# Side-chain replacements in a minibinder for tetracenomycin F2 cyclase

A tryptophan set in a proline-rich loop marked one edge of the binding site on tetracenomycin F2 cyclase. From there the site extended across largely nonpolar strand residues to helices bearing arginine, tyrosine and alanine side chains. The starting minibinder, 73 residues long, met this surface with two helices.

Target sequence: MSRLLVVSRIVPGAQGRVAQIFAESDATELPRLTGVRHRSLYYLHDLCVHLMETVAVDPDAAAEVRDNPLYQQVNERLSAHTSPYLPTWRSPRDAVAGCFYSWDAAELPVPRRIC

Starting binder sequence: GETPEEIEKRVRFKYFPESWYMMILLAIIQMAKEAERHGHHDHHLKRMAEKSERLIEEFDREMEERIEREIAQ

All structures and effects on binding described here were computed, and none was measured in a laboratory. Each variant was made from the best design so far, called the template, and compared with it. Replacements always refer to the binder.

## 1. F13Q

At first pass, F13Q seemed neutral for predicted binding. In helix 1 of the binder, F13 lay against the target's P84, whereas glutamine rested on the adjacent S83. Trading one loop contact for another apparently made little difference, and the starting design remained the template.

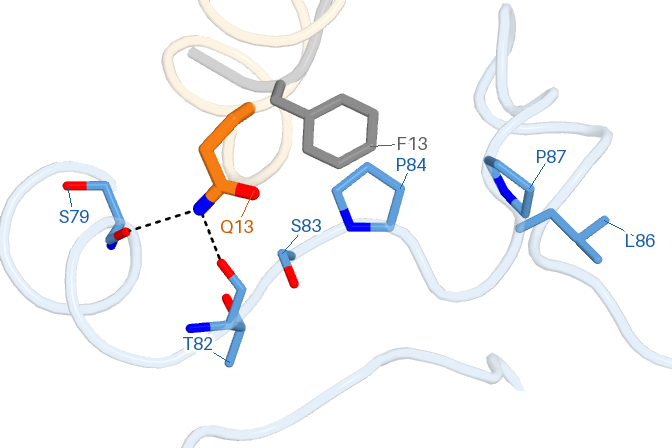
F13Q beside target residues S83 and P84, with the old side chain in gray, the new one in orange and the target's residues in blue. Throughout, dashed lines are the polar contacts of just the one model drawn; only those that persist from model to model count as bonds in the text.

## 2. I24M

With I24M, the predicted affinity of the template was retained. Isoleucine and methionine at this helix 1 position both touched the target's T34. The longer, more flexible chain found no additional partner, and the replacement was not kept.

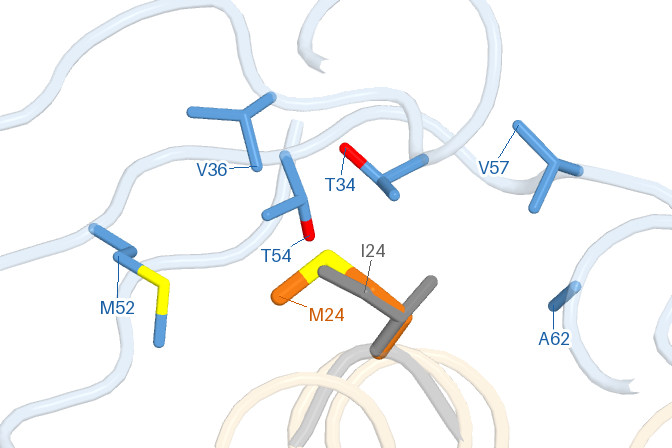
I24M near target residues T34, M52 and T54.

## 3. L25F

The L25F variant probably bound more strongly, according to the prediction. Leucine in helix 1 had reached only the target's P59, while phenylalanine also covered A62 and A63. These small helical residues offered a shallow nonpolar surface that plausibly suited a broad ring.

Elsewhere, the binder's Y21, D60 and M63 gained packing against the target's V65, S91 and W89, respectively, although the backbone of binder E18 lost its hydrogen bond to target Y71. This variant became the template.

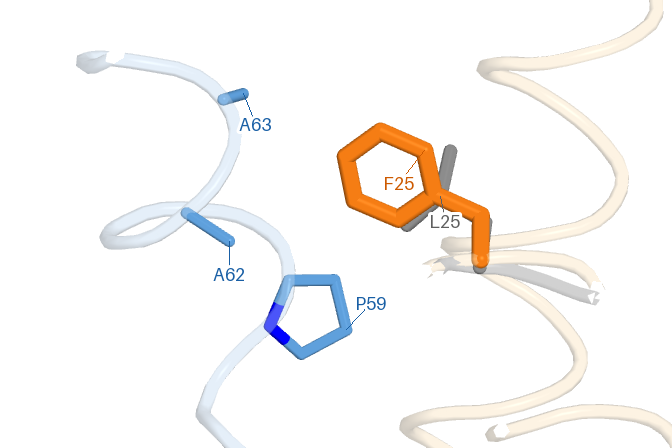
L25F with target residues P59, A62 and A63.

## 4. L55M

When L55M was assessed, the modelled binder performed like the template. L55 in helix 2 touched the target's P59 and A63, and methionine kept only the A63 contact. The loss may have mattered little because the binder's F25 also covered P59. Leucine stayed.

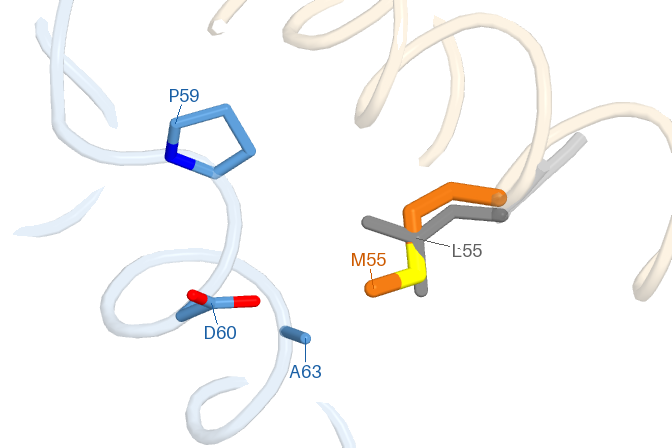
L55M beside target residues P59, D60 and A63.

## 5. F13Q

Swapped into the template that now carried F25, F13Q did not alter predicted binding. Phenylalanine lay on the target's S83 and P84, whereas glutamine only grazed S79, T82 and S83. The binder's R12 also lost a hydrogen bond to the backbone of target R90. These contacts appeared dispensable, but the replacement offered no advantage and was set aside.

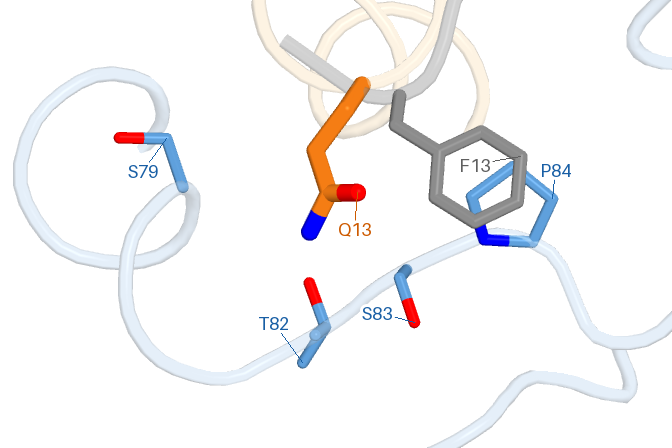
F13Q near target residues S79, T82, S83 and P84.

## 6. S19D

S19D left predicted binding to the target unchanged. Serine in helix 1 sat against the target's W89 and P92, and aspartate preserved both contacts while adding a hydrogen bond to W89. The cost of stripping water from a carboxylate may have offset the new bond. The template kept serine.

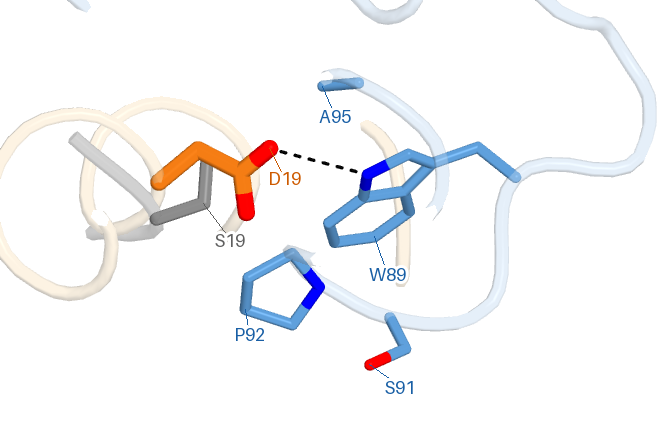
S19D with target residues W89, S91 and P92.

## 7. F16T

On a first look, F16T seemed to hurt predicted binding. F16 in helix 1 had spanned the target's S8, T82, S83, P84 and W89, of which threonine reached only P84. The small, branched side chain probably left much of this loop surface uncovered. Binder M63 also lost contact with target W89, although binder E18 regained its backbone hydrogen bond to target Y71. Phenylalanine was retained.

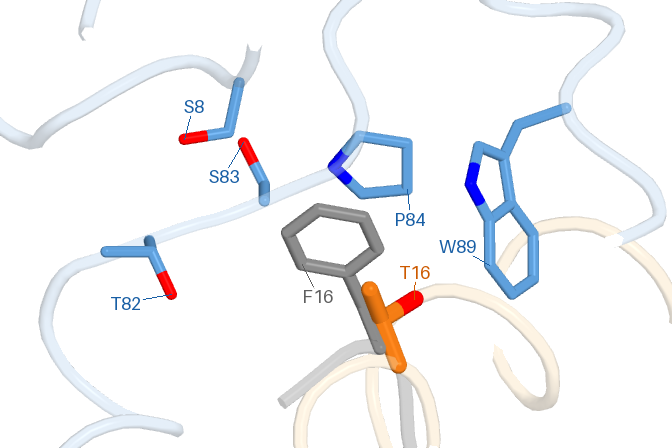
F16T among target residues S8, T82, S83, P84 and W89.

## 8. E18D

Computed affinity after E18D stayed at the level of the template. Glutamate in helix 1 only brushed the target's Y71 and N75, while the shorter aspartate hydrogen-bonded to both and formed a salt bridge with target R66. However, the binder's S19 and M63 lost their packing on target W89, as did binder D60 on target S91. Gains and losses may have cancelled, and the replacement was not adopted.

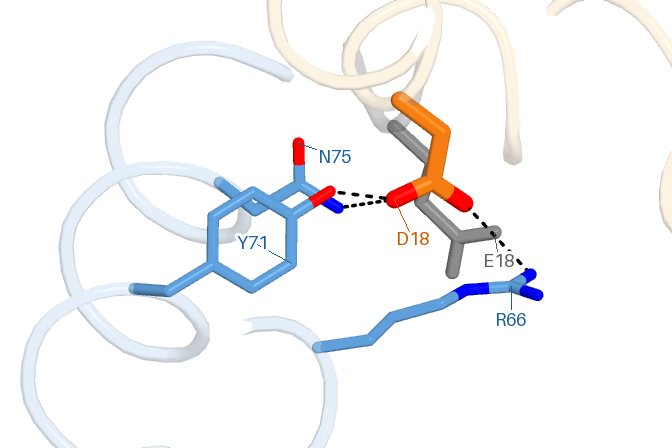
E18D with target residues R66, Y71 and N75.

## 9. R12E/A27I

The R12E/A27I variant was predicted to bind less strongly. Both helix 1 replacements looked reasonable locally. Glutamate turned a like-charge encounter with the target's R90 into a salt bridge, and isoleucine pressed on target L4 and T54, which alanine had scarcely reached.

Against this, the packing and backbone hydrogen bond that arginine had made with target R90 disappeared, and the binder's D60 and M63 lost packing on target S91 and W89. Neither replacement was tried alone, so the cause remained unresolved. Both were discarded.

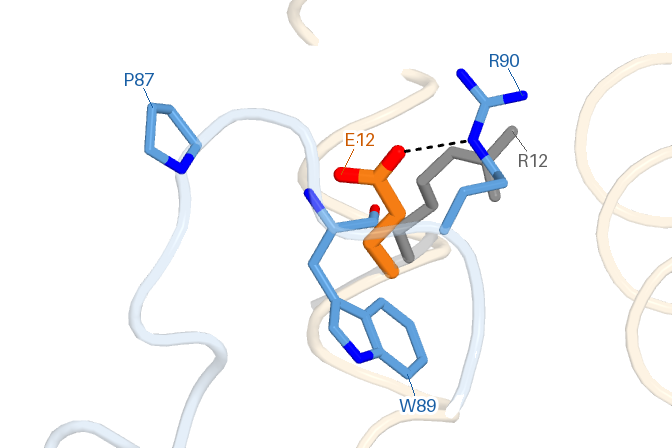
R12E beside target residues P87, W89 and R90.

## 10. W20M

Assessed with W20M, the binder matched the template in the predictions. In the template, this helix 1 tryptophan touched the target's F22, Y71, V74 and L78. Methionine settled instead against the target's strand residues V6 and H50, suggesting that the region could accommodate a sizeable nonpolar side chain in more than one way. Tryptophan remained.

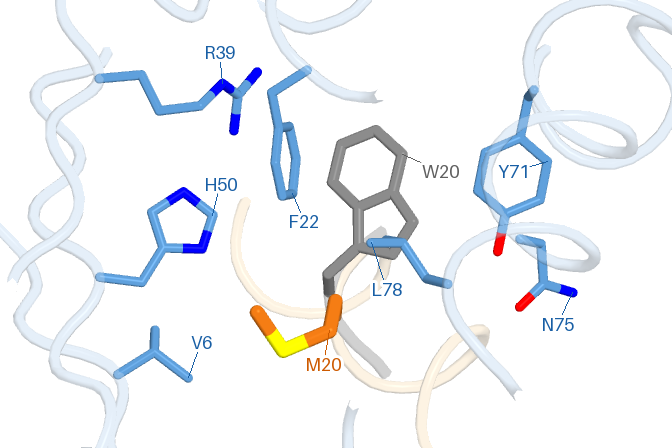
W20M among target residues V6, F22, H50, Y71 and L78.

## 11. L45M/M63F

Introduced into the template, L45M/M63F impaired modelled binding. Both positions lay in helix 2. M45 made firmer contact with the target's A56, while F63 lay on target S91 and P92 instead of W89.

Contacts around that tryptophan were reshuffled, with the binder's R12 and S19 losing it and F13 gaining it. Disturbed loop packing was one possible cause, though the effects of the two replacements could not be separated. Neither was kept.

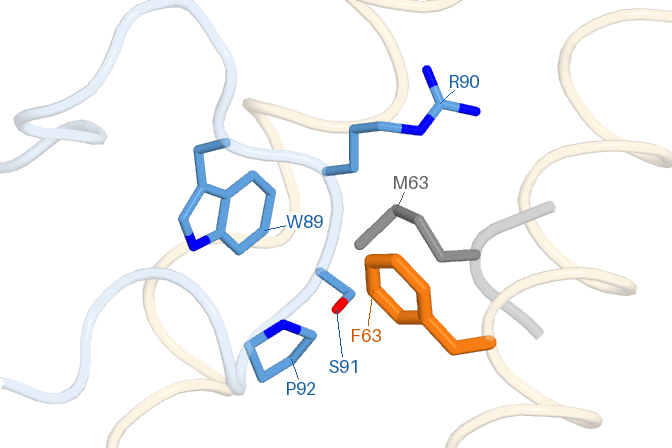
M63F with target residues W89, R90, S91 and P92.

## 12. Y21A/I24P

Y21A/I24P strengthened predicted binding to the target. In helix 1, tyrosine had hydrogen-bonded to the backbone of target A62 and A63 and touched A63, V65, R66 and Y71. Alanine kept only the last two contacts. Proline preserved the contact of position 24 with target T34 and added A62, and the backbones of binder P17 and E18 gained hydrogen bonds to target Y71.

The contacts did not readily explain the result, since a large side chain was lost and proline usually strains a helix. The pair may have let the helix sit differently against the target, but neither replacement could be credited alone. Both entered the template alongside F25.

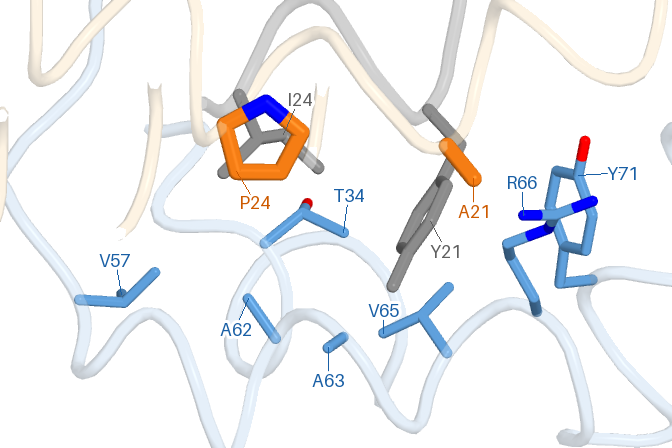
Y21A/I24P near target residues T34, A62, A63, R66 and Y71.

## 13. P17H

At first pass, P17H seemed to help predicted binding. Proline in helix 1 had touched the target's S79 and made a backbone hydrogen bond to target Y71. Histidine kept both interactions, reached target L78, and hydrogen-bonded to the side chain and backbone of target T82.

An imidazole ring can pack and form hydrogen bonds at once, which probably suited this junction of helix and loop. The binder's R12, F13 and F16 each lost a contact, while its Y15 gained one with target W89. H17 was carried forward.

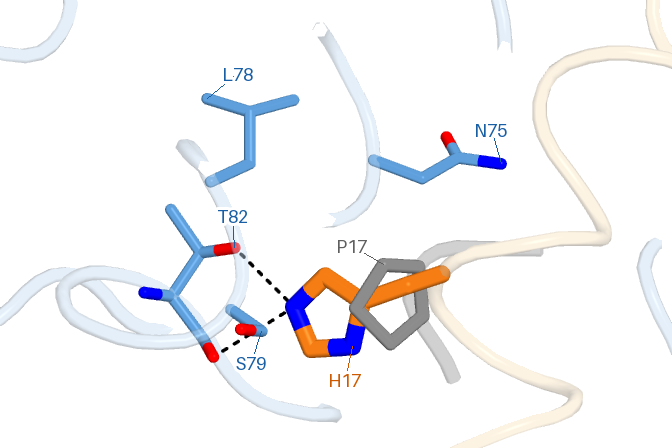
P17H with target residues N75, L78, S79 and T82.

## 14. F16K

With F16K, predicted affinity diminished relative to the template. Lysine hydrogen-bonded to the backbone of target S79 and T82 but gave up the ring's packing on S83, P84 and W89. Nearby, binder Y15 lost target W89, and binder H17 lost its backbone bond to target Y71. As with threonine, a polar side chain seemed a poor substitute for broad nonpolar contact, and F16 stayed.

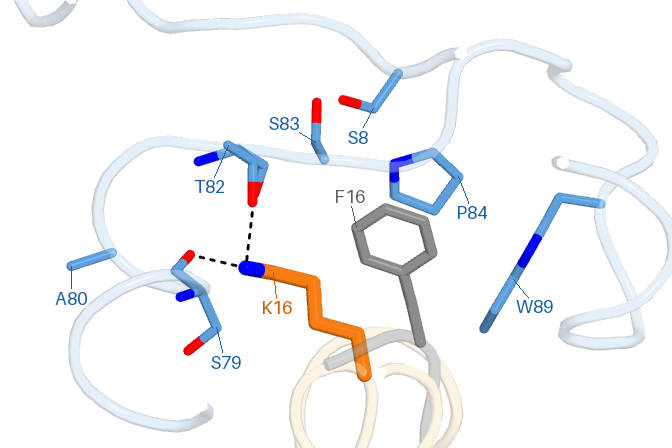
F16K among target residues S79, T82, S83, P84 and W89.

## 15. D60Y

By the model's estimate, the D60Y variant probably bound less strongly. The binder's D60 in helix 2 both touched and hydrogen-bonded to the target's S91. Tyrosine lay against target R90 instead, and binder I56 lost contact with target R93. The bulky ring apparently could not reproduce the pairing of a carboxylate with the serine, so aspartate was kept.

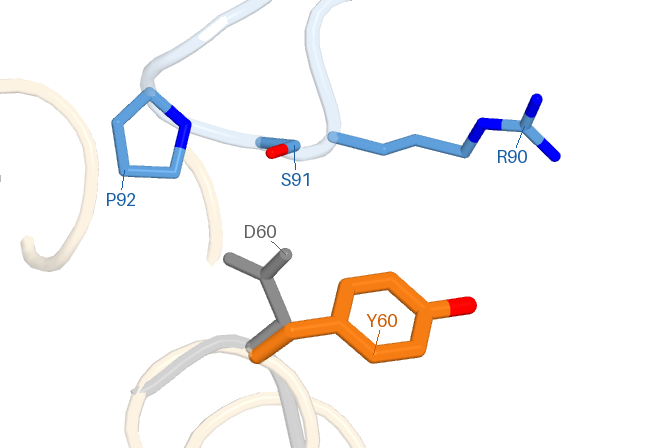
Binder replacement D60Y beside target residues R90, S91 and P92.

## 16. F25Y

When F25Y was assessed, computed binding resembled that of the template. Tyrosine still lay on the target's P59 and A62, and it exchanged packing on A63 for hydrogen bonds to the backbone of P59 and A63. The aromatic ring common to both residues was probably the useful feature, with the hydroxyl bringing no net benefit. F25 remained.

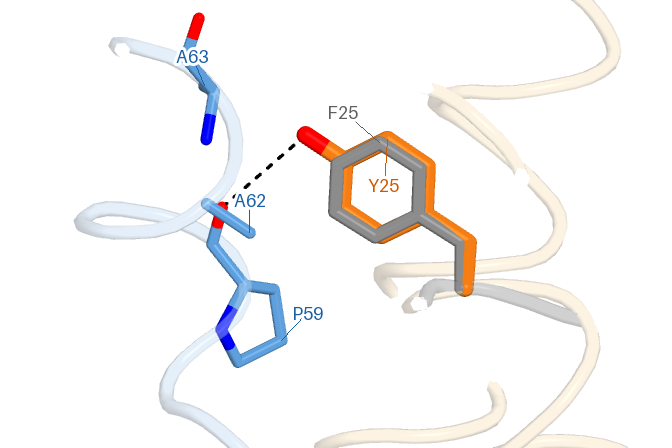
F25Y with target residues P59, A62 and A63.

## 17. M23L/D60E

Placed in the template, M23L/D60E did not alter expected binding. In helix 1, leucine kept the contact with target M52 and traded P92 for V6. In helix 2, glutamate preserved the hydrogen bond to target S91 that tyrosine had lost, and added a salt bridge with target R93. Both conservative replacements appeared tolerable, although opposing effects could not be excluded. The template was unchanged.

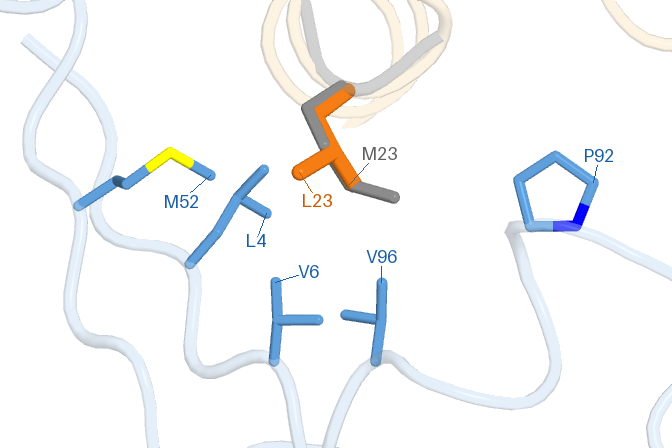
M23L near target residues V6, M52 and P92.

## 18. F16L/H17T

F16L/H17T weakened predicted binding to the target. Leucine touched the same target residues as phenylalanine, namely S83, P84 and W89. Threonine kept only target S79, losing the packing on L78 and the hydrogen bonds to Y71 and T82.

The visible losses were at position 17, but leucine also presents less surface than phenylalanine, so either replacement could have contributed. Neither was adopted.

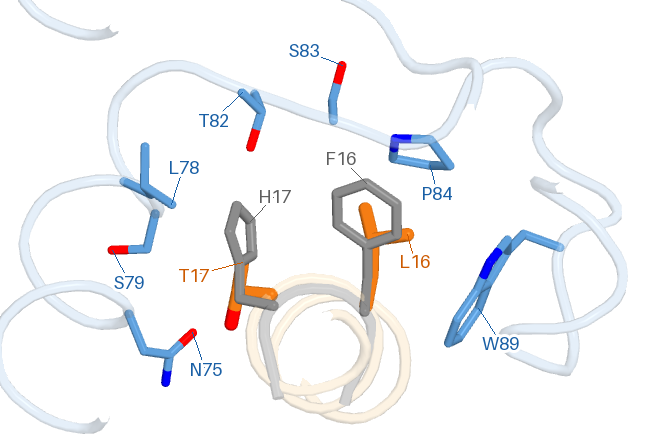
F16L/H17T with target residues L78, S79, T82, P84 and W89.

## 19. E8K/L26F

On a first look, E8K/L26F seemed neutral for predicted binding. Both positions lay in helix 1. Lysine gave up the salt bridge to target R90 and found no lasting partner, while phenylalanine added target L4 and V96 to leucine's contacts with P92 and R93. Binder H17 also lost a hydrogen bond to target T82. Added packing may have balanced the polar losses, or each change may have mattered little. The pair was not kept.

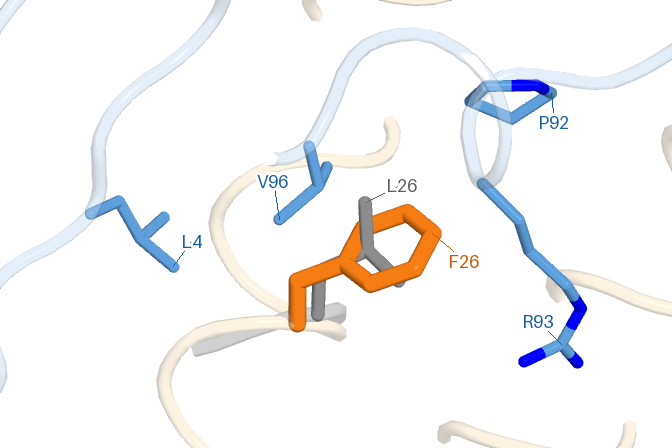
L26F among target residues L4, P92, R93 and V96.

## The final design and the preferences of the site

The best design overall was the template established by variant 13, which carried P17H/Y21A/I24P/F25 in place of the original residues, the last arising from L25F. Its predicted binding was far better than that of the starting design, and its interface was modelled with confidence.

Final binder sequence: GETPEEIEKRVRFKYFHESWAMMPFLAIIQMAKEAERHGHHDHHLKRMAEKSERLIEEFDREMEERIEREIAQ

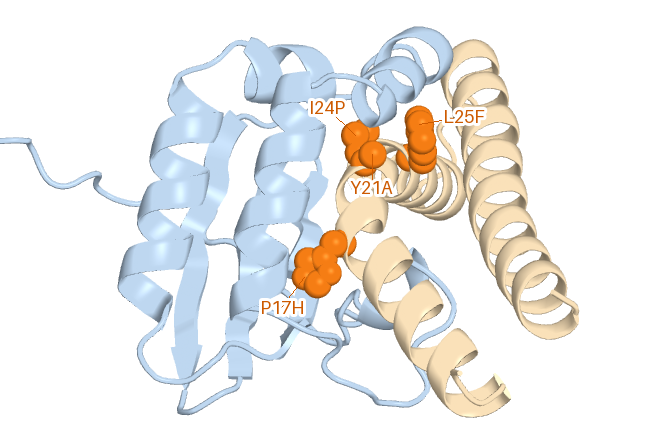
The final complex, with the target in pale blue, the binder in pale orange and the side chains that differ from the start as orange spheres.

The predictions favored ring-bearing side chains at three positions in the binder's first helix. Phenylalanine at 16 covered the target's S83, P84 and W89. Histidine at 17 combined packing on target L78 and S79 with hydrogen bonds to T82. Phenylalanine or tyrosine at 25 suited the target's P59, A62 and A63 patch. Alanine at 21 and proline at 24 were favored as a pair. In helix 2, position 60 appeared best served by an acidic side chain able to hydrogen-bond to target S91.

Binder positions 13, 18, 19, 20 and 55 tolerated the alternatives tried, and extra hydrogen bonds or salt bridges did not reliably raise predicted affinity. The predictions argued against a small polar or charged residue at 16, a bulky aromatic at 60, and the combinations R12E/A27I, L45M/M63F and F16L/H17T. Overall, they favored a binder that kept broad nonpolar contact with both the target's W89 loop and its P59 patch while preserving the hydrogen bonds to target T82 and S91.